Coenzyme PQQ synthesis protein D (PqqD) is a small bacterial protein that helps make the cofactor PQQ. The site considered here spans an exposed beta strand and a neighboring helix rich in acidic side chains.

Target sequence: METTGAEFRLRPDVSMAETDYGLVLLDGRNGEYWQLNDTAAQIVQRLLDGHSPDEVVRFLVSEYEVTSADAERDVAELVAGMLESGMVTR

Starting binder, a nanobody: QGQLVESGGGLVQPGGSLRLSCADAGDDLSDYSAAWYRQAPGKERELVARILTDGSINYADFVKGRFTISRDNAKSTLYLQMNSLKPEDTAMYYCARFDRRTGAIDYWGQGTRVTVSA

Residues are numbered sequentially along each chain, not by an antibody scheme. The binder approaches mainly through its CDR2 region, which meets the target's strand around W34 and its helix around E77. Each step edits the baseline, the best design so far. All structures and outcomes here are computed rather than measured, and real binding may differ.

## Step 1: positions 53 and 56

The edits are T to R at position 53 and S to H at position 56. The binder's T53 hydrogen-bonds to the target's R73 and E77, while its S56 rests against target L36. At a glance, the pair seems to hurt predicted binding badly.

The variant has no reliable placement on the target. The larger side chains may crowd the interface, though neither can be singled out.

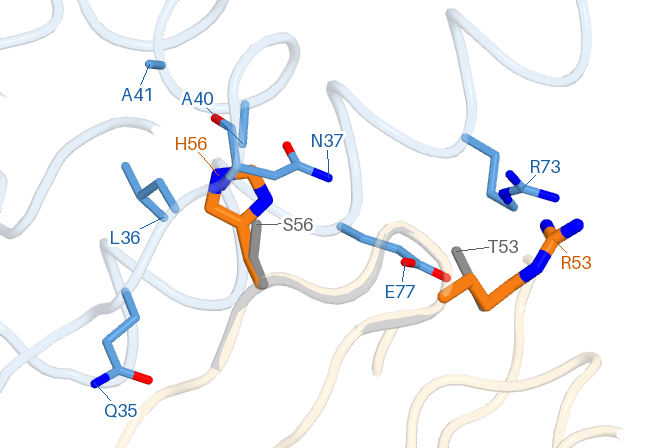
T to R at 53 and S to H at 56, overlaid on the earlier pose near target L36, R73 and E77, with old side chains gray, new ones orange and target residues blue. Throughout, dashed lines are the polar contacts of just the one model drawn; the text follows the consensus of the predictions, so the two can differ.

## Step 2: position 53

This time the edit is T to S at position 53, trimming a methyl group from the threonine that bonds to target R73 and E77. Predicted binding shows no real movement, and the baseline keeps threonine.

Serine still hydrogen-bonds to target E77 through both backbone and side chain, and touches R73 without bonding to it. The shared hydroxyl probably matters more than the methyl.

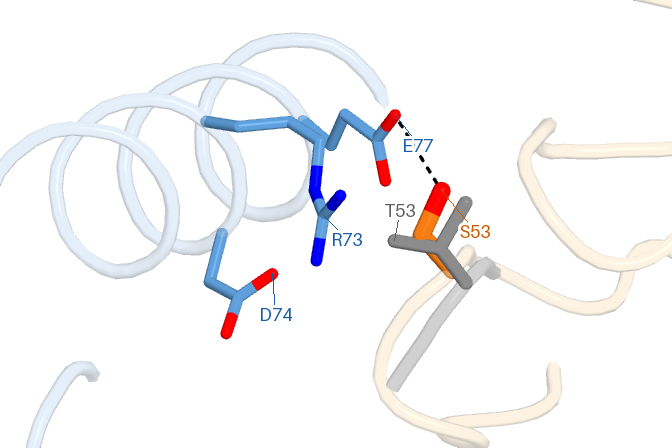
T to S at 53, beside target R73, D74 and E77.

## Step 3: position 56

S to W at position 56 replaces the small serine against target L36 with a bulky aromatic. The computed effect on binding is strongly unfavorable.

No convincing bound arrangement emerges. Tryptophan could suit a leucine neighbor chemically, but there is probably too little room this close to the target's strand.

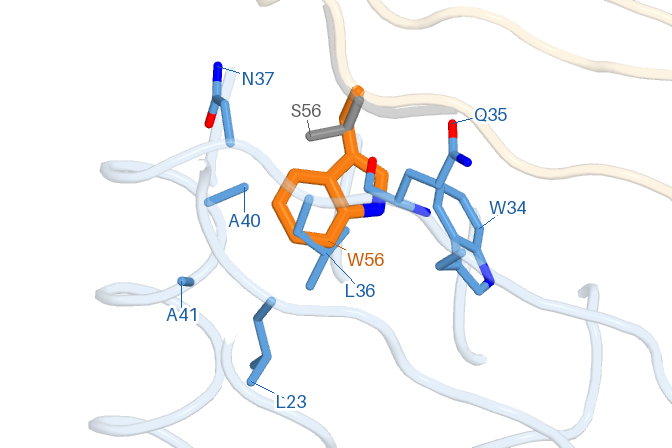
S to W at 56, overlaid on the earlier pose near target W34, L36 and N37.

## Step 4: position 33

In CDR1, S to N at position 33 changes a serine that hydrogen-bonds to target E77. The variant is predicted to perform far worse than the baseline.

Its position on the target is uncertain. Asparagine can also donate hydrogen bonds, but its longer amide may fit poorly where the short hydroxyl sits.

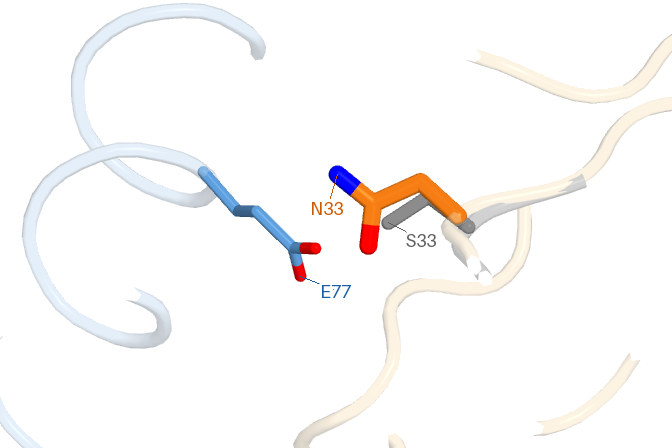
S to N at 33, overlaid on the earlier pose beside target E77.

## Step 5: position 50

R to W at position 50 replaces an arginine that lies against target G81 and forms a salt bridge with E84. The edit seems to hurt modelled binding severely.

The prediction settles on no dependable complex. A likely reason is that a rigid, neutral ring cannot supply arginine's flexible reach and positive charge beside an acidic helix.

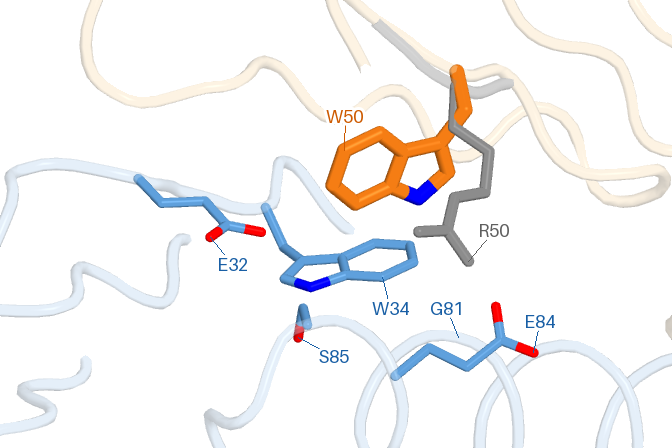
R to W at 50, overlaid on the earlier pose near target W34, G81 and E84.

## Step 6: positions 54 and 56

D to T at position 54 comes with S to N at position 56. The aspartate's backbone hydrogen-bonds to target N37, and the serine touches target L36. Predicted binding moves upward, and both edits enter the baseline.

Those contacts survive, while the binder's T54 now leans on target D74 and its N56 hydrogen-bonds to the backbone of target N37. Removing a negative charge near D74 may help, as may the added bond, but their contributions cannot be separated.

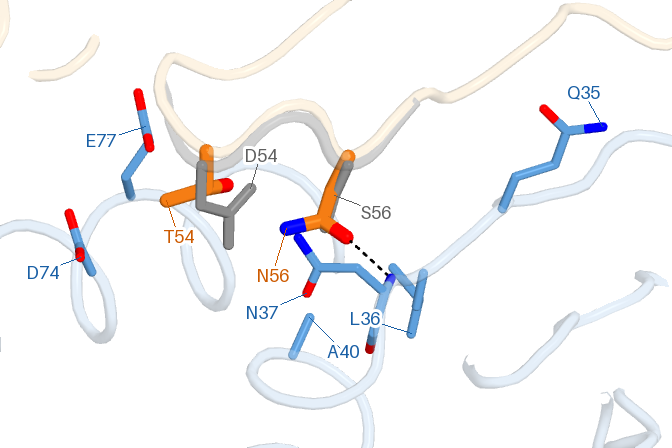
D to T at 54 and S to N at 56, with target L36, N37 and D74.

## Step 7: positions 53 and 56

The edits are T to K at position 53 and N to V at position 56. The threonine bonds to target E77, and the asparagine contacts target L36 and the N37 backbone. The expected effect on binding is very unfavorable.

There is no trustworthy pose from which to read contacts. Valine's side chain cannot hydrogen-bond, and lysine may be too long to replace a hydroxyl, even beside an acid. Either could be responsible.

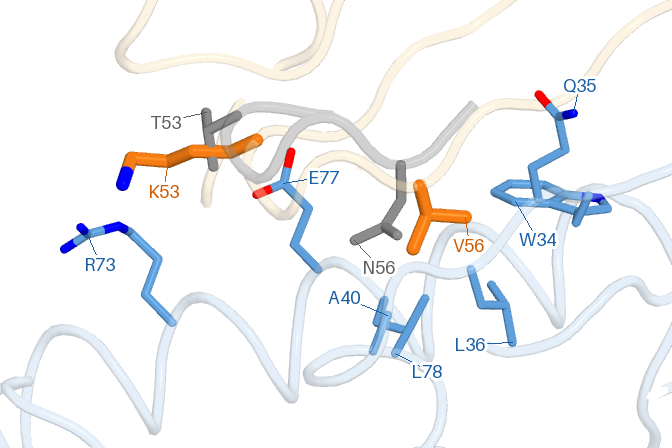
T to K at 53 and N to V at 56, near target L36, R73 and E77.

## Step 8: positions 53 and 56

T to R at position 53 is paired with N to S at position 56, again replacing the residues bonded to target E77 and N37. In the prediction, this variant performs worse than the baseline.

The arginine forms a salt bridge with target D74 but presses against the positively charged R73. The serine touches target W34 and L36 without bonding to N37, and binder L52 loses contact with target E77. Repulsion and lost interactions plausibly outweigh the new bridge.

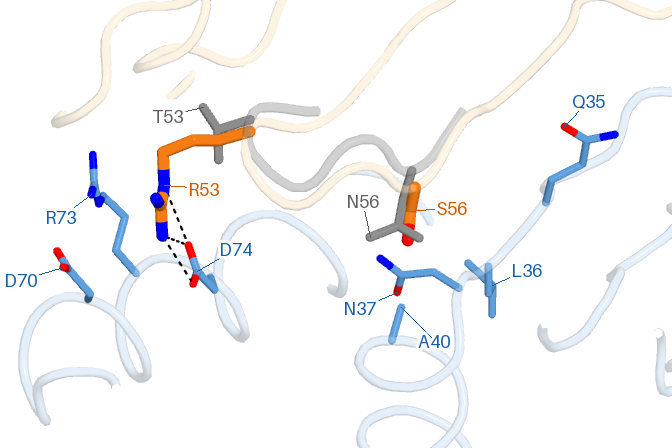
T to R at 53 and N to S at 56, with target L36, N37, R73 and D74.

## Step 9: positions 52 and 59

Here L to R at position 52 joins Y to M at position 59. The leucine nestles among target W34, E77 and L78. The tyrosine pairs its backbone with target Y33 and lies against Y33 and Q35. Together, the edits seem to hurt predicted binding greatly.

The binder finds no well-defined placement. Pushing a charge into a largely hydrophobic patch is a plausible cause, although losing the tyrosine ring could also contribute.

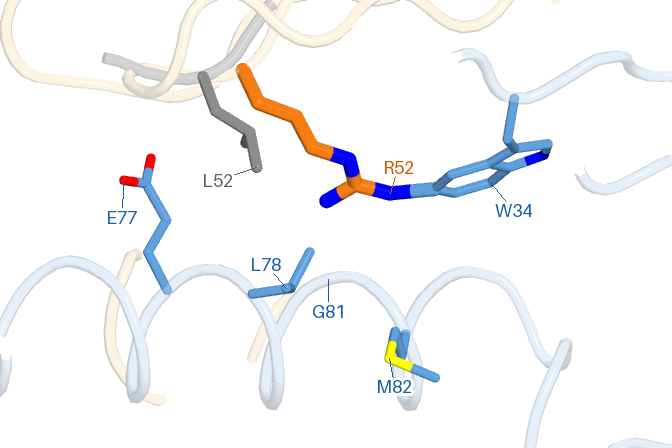
L to R at 52, among target W34, E77 and L78.

## Step 10: positions 54 and 57

The edits are T to Y at position 54 and I to V at position 57. The threonine contacts target N37 and D74, while the isoleucine pairs backbone to backbone with target Q35. The direction for computed binding is sharply downward.

Tyrosine still touches target D74 and gains a hydrogen bond to D70, but the backbone bond to N37 disappears, as does binder T53's packing against target E77. Valine keeps the pairing and also touches target Q35. This suggests that the large ring displaces the loop, though the edits are not tested apart.

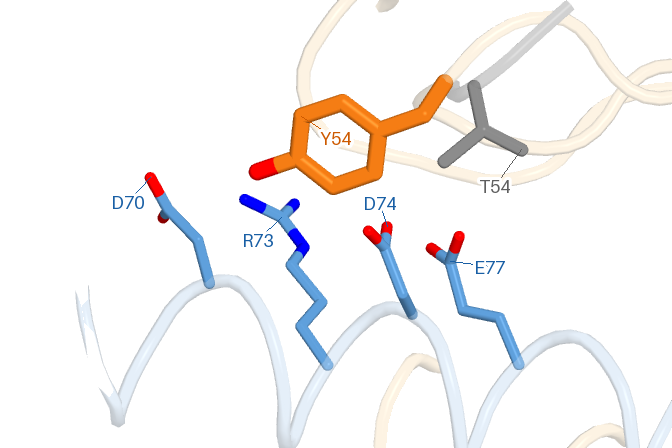
T to Y at 54, with target D70, D74 and E77.

## Step 11: positions 50 and 58

R to T at position 50 accompanies N to I at position 58. The arginine forms the salt bridge to target E84. The asparagine bonds to the backbone of target Y33 and rests on W34. The predicted effect is heavily unfavorable.

No credible complex results. As in step 5, losing the arginine's charge is a reasonable suspect, but isoleucine, which branches close to the backbone, may also fit badly.

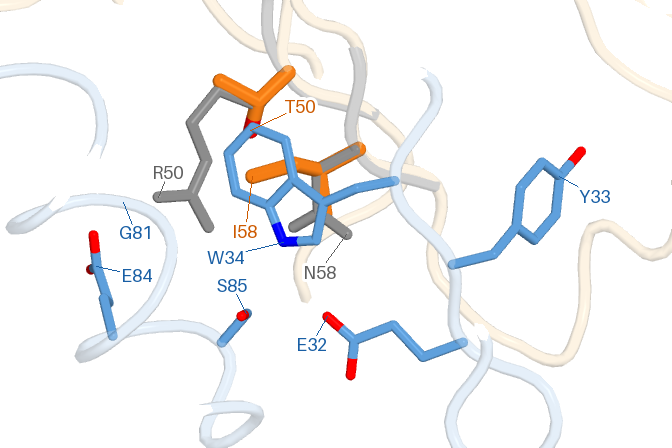
R to T at 50 and N to I at 58, overlaid on the earlier pose near target Y33, W34 and E84.

## Step 12: position 58

N to L at position 58 changes only the asparagine that meets the target's Y33 backbone and W34. The variant is predicted to perform far better than the baseline, and takes its place.

Leucine sits against target Y33 and W34. The asparagine's hydrogen bond is gone, as is the bond from binder S33 to target E77, and binder R100 no longer lies near the like-charged target R73. A nonpolar side chain of similar size probably suits this aromatic surface better than an amide, and reduced repulsion may add to the gain.

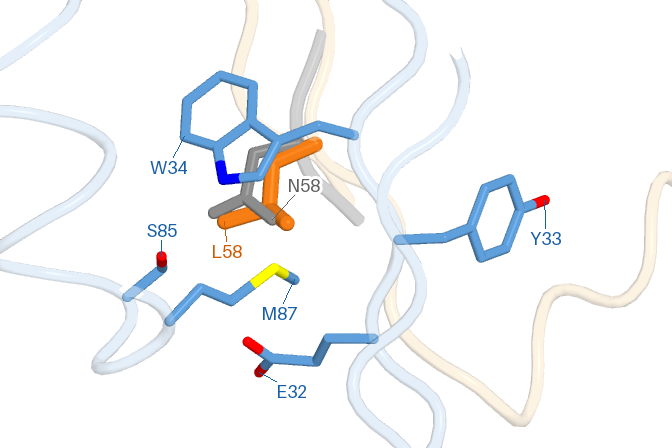
N to L at 58, with target Y33, W34, S85 and M87.

## Step 13: position 58

L to K at position 58 puts a charge where leucine contacts target Y33 and W34. This seems to hurt predicted binding, so leucine stays.

Lysine forms salt bridges with target E32 and E84 and touches W34 and S85, but gives up Y33. Charged groups must shed water to pair, so the bridges may be worth less than the hydrophobic contact they replace.

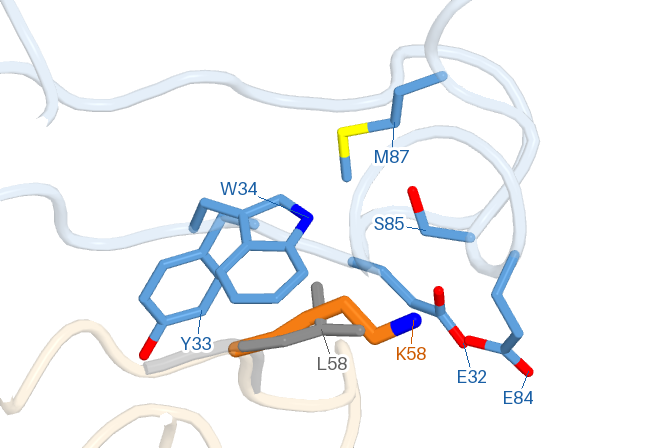
L to K at 58, with target E32, W34 and E84.

## Step 14: positions 33 and 58

S to T at position 33 is combined with L to K at position 58. The serine now only grazes target E77, while the leucine lies on target Y33 and W34. Modelled binding moves steeply downward.

Threonine hydrogen-bonds to target E77, and lysine again bridges target E32 and E84. Binder D61 gains contact with target N30, and binder G65 gains a backbone bond to target Y33. The drop is larger than with lysine alone, which points to a cost from threonine that the contacts do not explain.

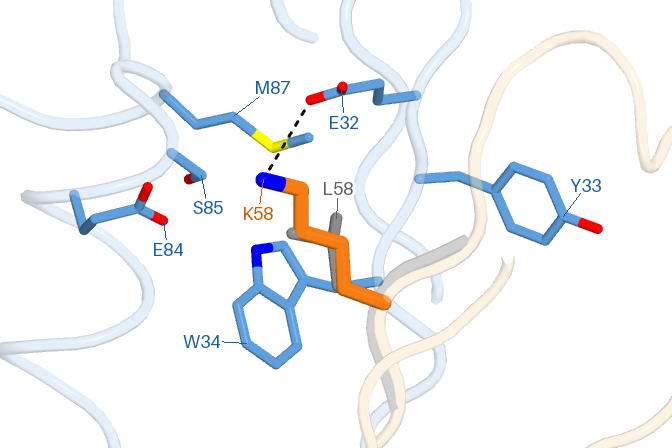
L to K at 58, among target E32, Y33, W34 and E84.

## Step 15: positions 33 and 57

The edits are S to H at position 33 and I to L at position 57. The serine brushes target E77, and the isoleucine's backbone pairs with target Q35. The computed effect on binding is unfavorable.

Histidine also just brushes that glutamate, and leucine keeps the backbone pairing. These contacts offer no explanation, and neither edit can be blamed alone.

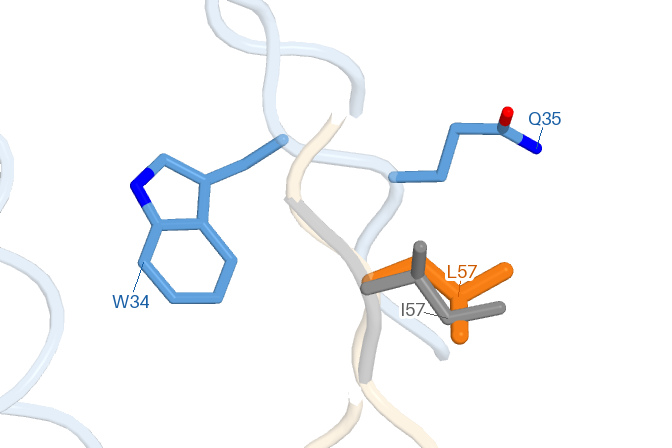
I to L at 57, beside target W34 and Q35.

## Step 16: positions 57 and 101

I to A at position 57 comes with R to D at position 101. The isoleucine bonds to target Q35 through its backbone, while the CDR3 arginine has no consistent target contact. The variant is expected to perform on par with the baseline, and neither edit is kept.

Alanine preserves the pairing, the aspartate likewise finds no steady partner, and binder G65 gains a backbone bond to target Y33. Position 57 appears to contribute mainly through its backbone.

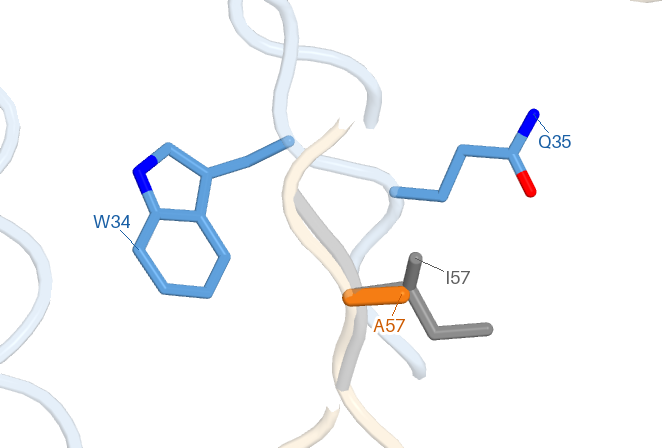
I to A at 57, beside target W34 and Q35.

## What the predictions favor

The best design comes from step 12 and is predicted to bind far better than the start. It carries D to T at position 54, S to N at position 56 and N to L at position 58.

Final sequence: QGQLVESGGGLVQPGGSLRLSCADAGDDLSDYSAAWYRQAPGKERELVARILTTGNILYADFVKGRFTISRDNAKSTLYLQMNSLKPEDTAMYYCARFDRRTGAIDYWGQGTRVTVSA

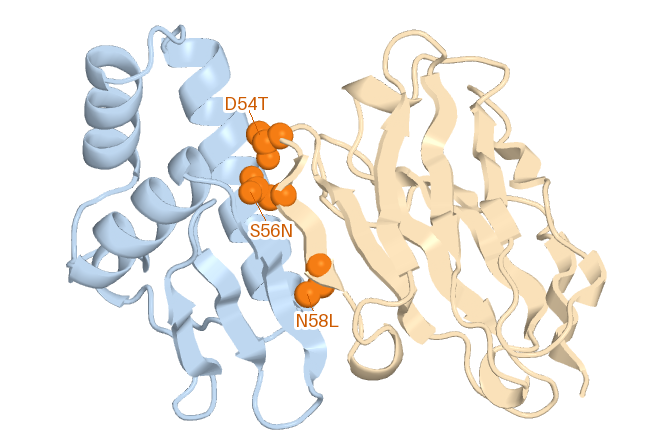
The final complex, with the target pale blue, the binder pale orange and side chains that differ from the start as orange spheres.

The predictions favor a binder whose backbone at positions 57 and 59 pairs with target Q35 and Y33, supported by hydrophobic side chains around target W34. Leucine at binder position 58 gives the clearest gain, while leucine at 52 spans the target's strand and helix.

Around that core, they favor arginine at binder position 50 for target E84, and threonine or serine at 53 for target E77. Threonine at 54 and asparagine at 56 are favored as a pair, engaging target D74, L36 and N37. At binder position 33, every variant that replaces serine fares worse.

The edits to avoid, by these predictions, are a bulky ring at binder position 56, lysine in place of leucine at 58, and loss of the arginine at 50. Long positive side chains at 52 or 53 and tyrosine at 54 also look risky, though they appear only alongside other edits. Despite the site's many acids, added salt bridges bring no predicted improvement here, and the favored binder relies on compact polar residues and well-fitted leucines.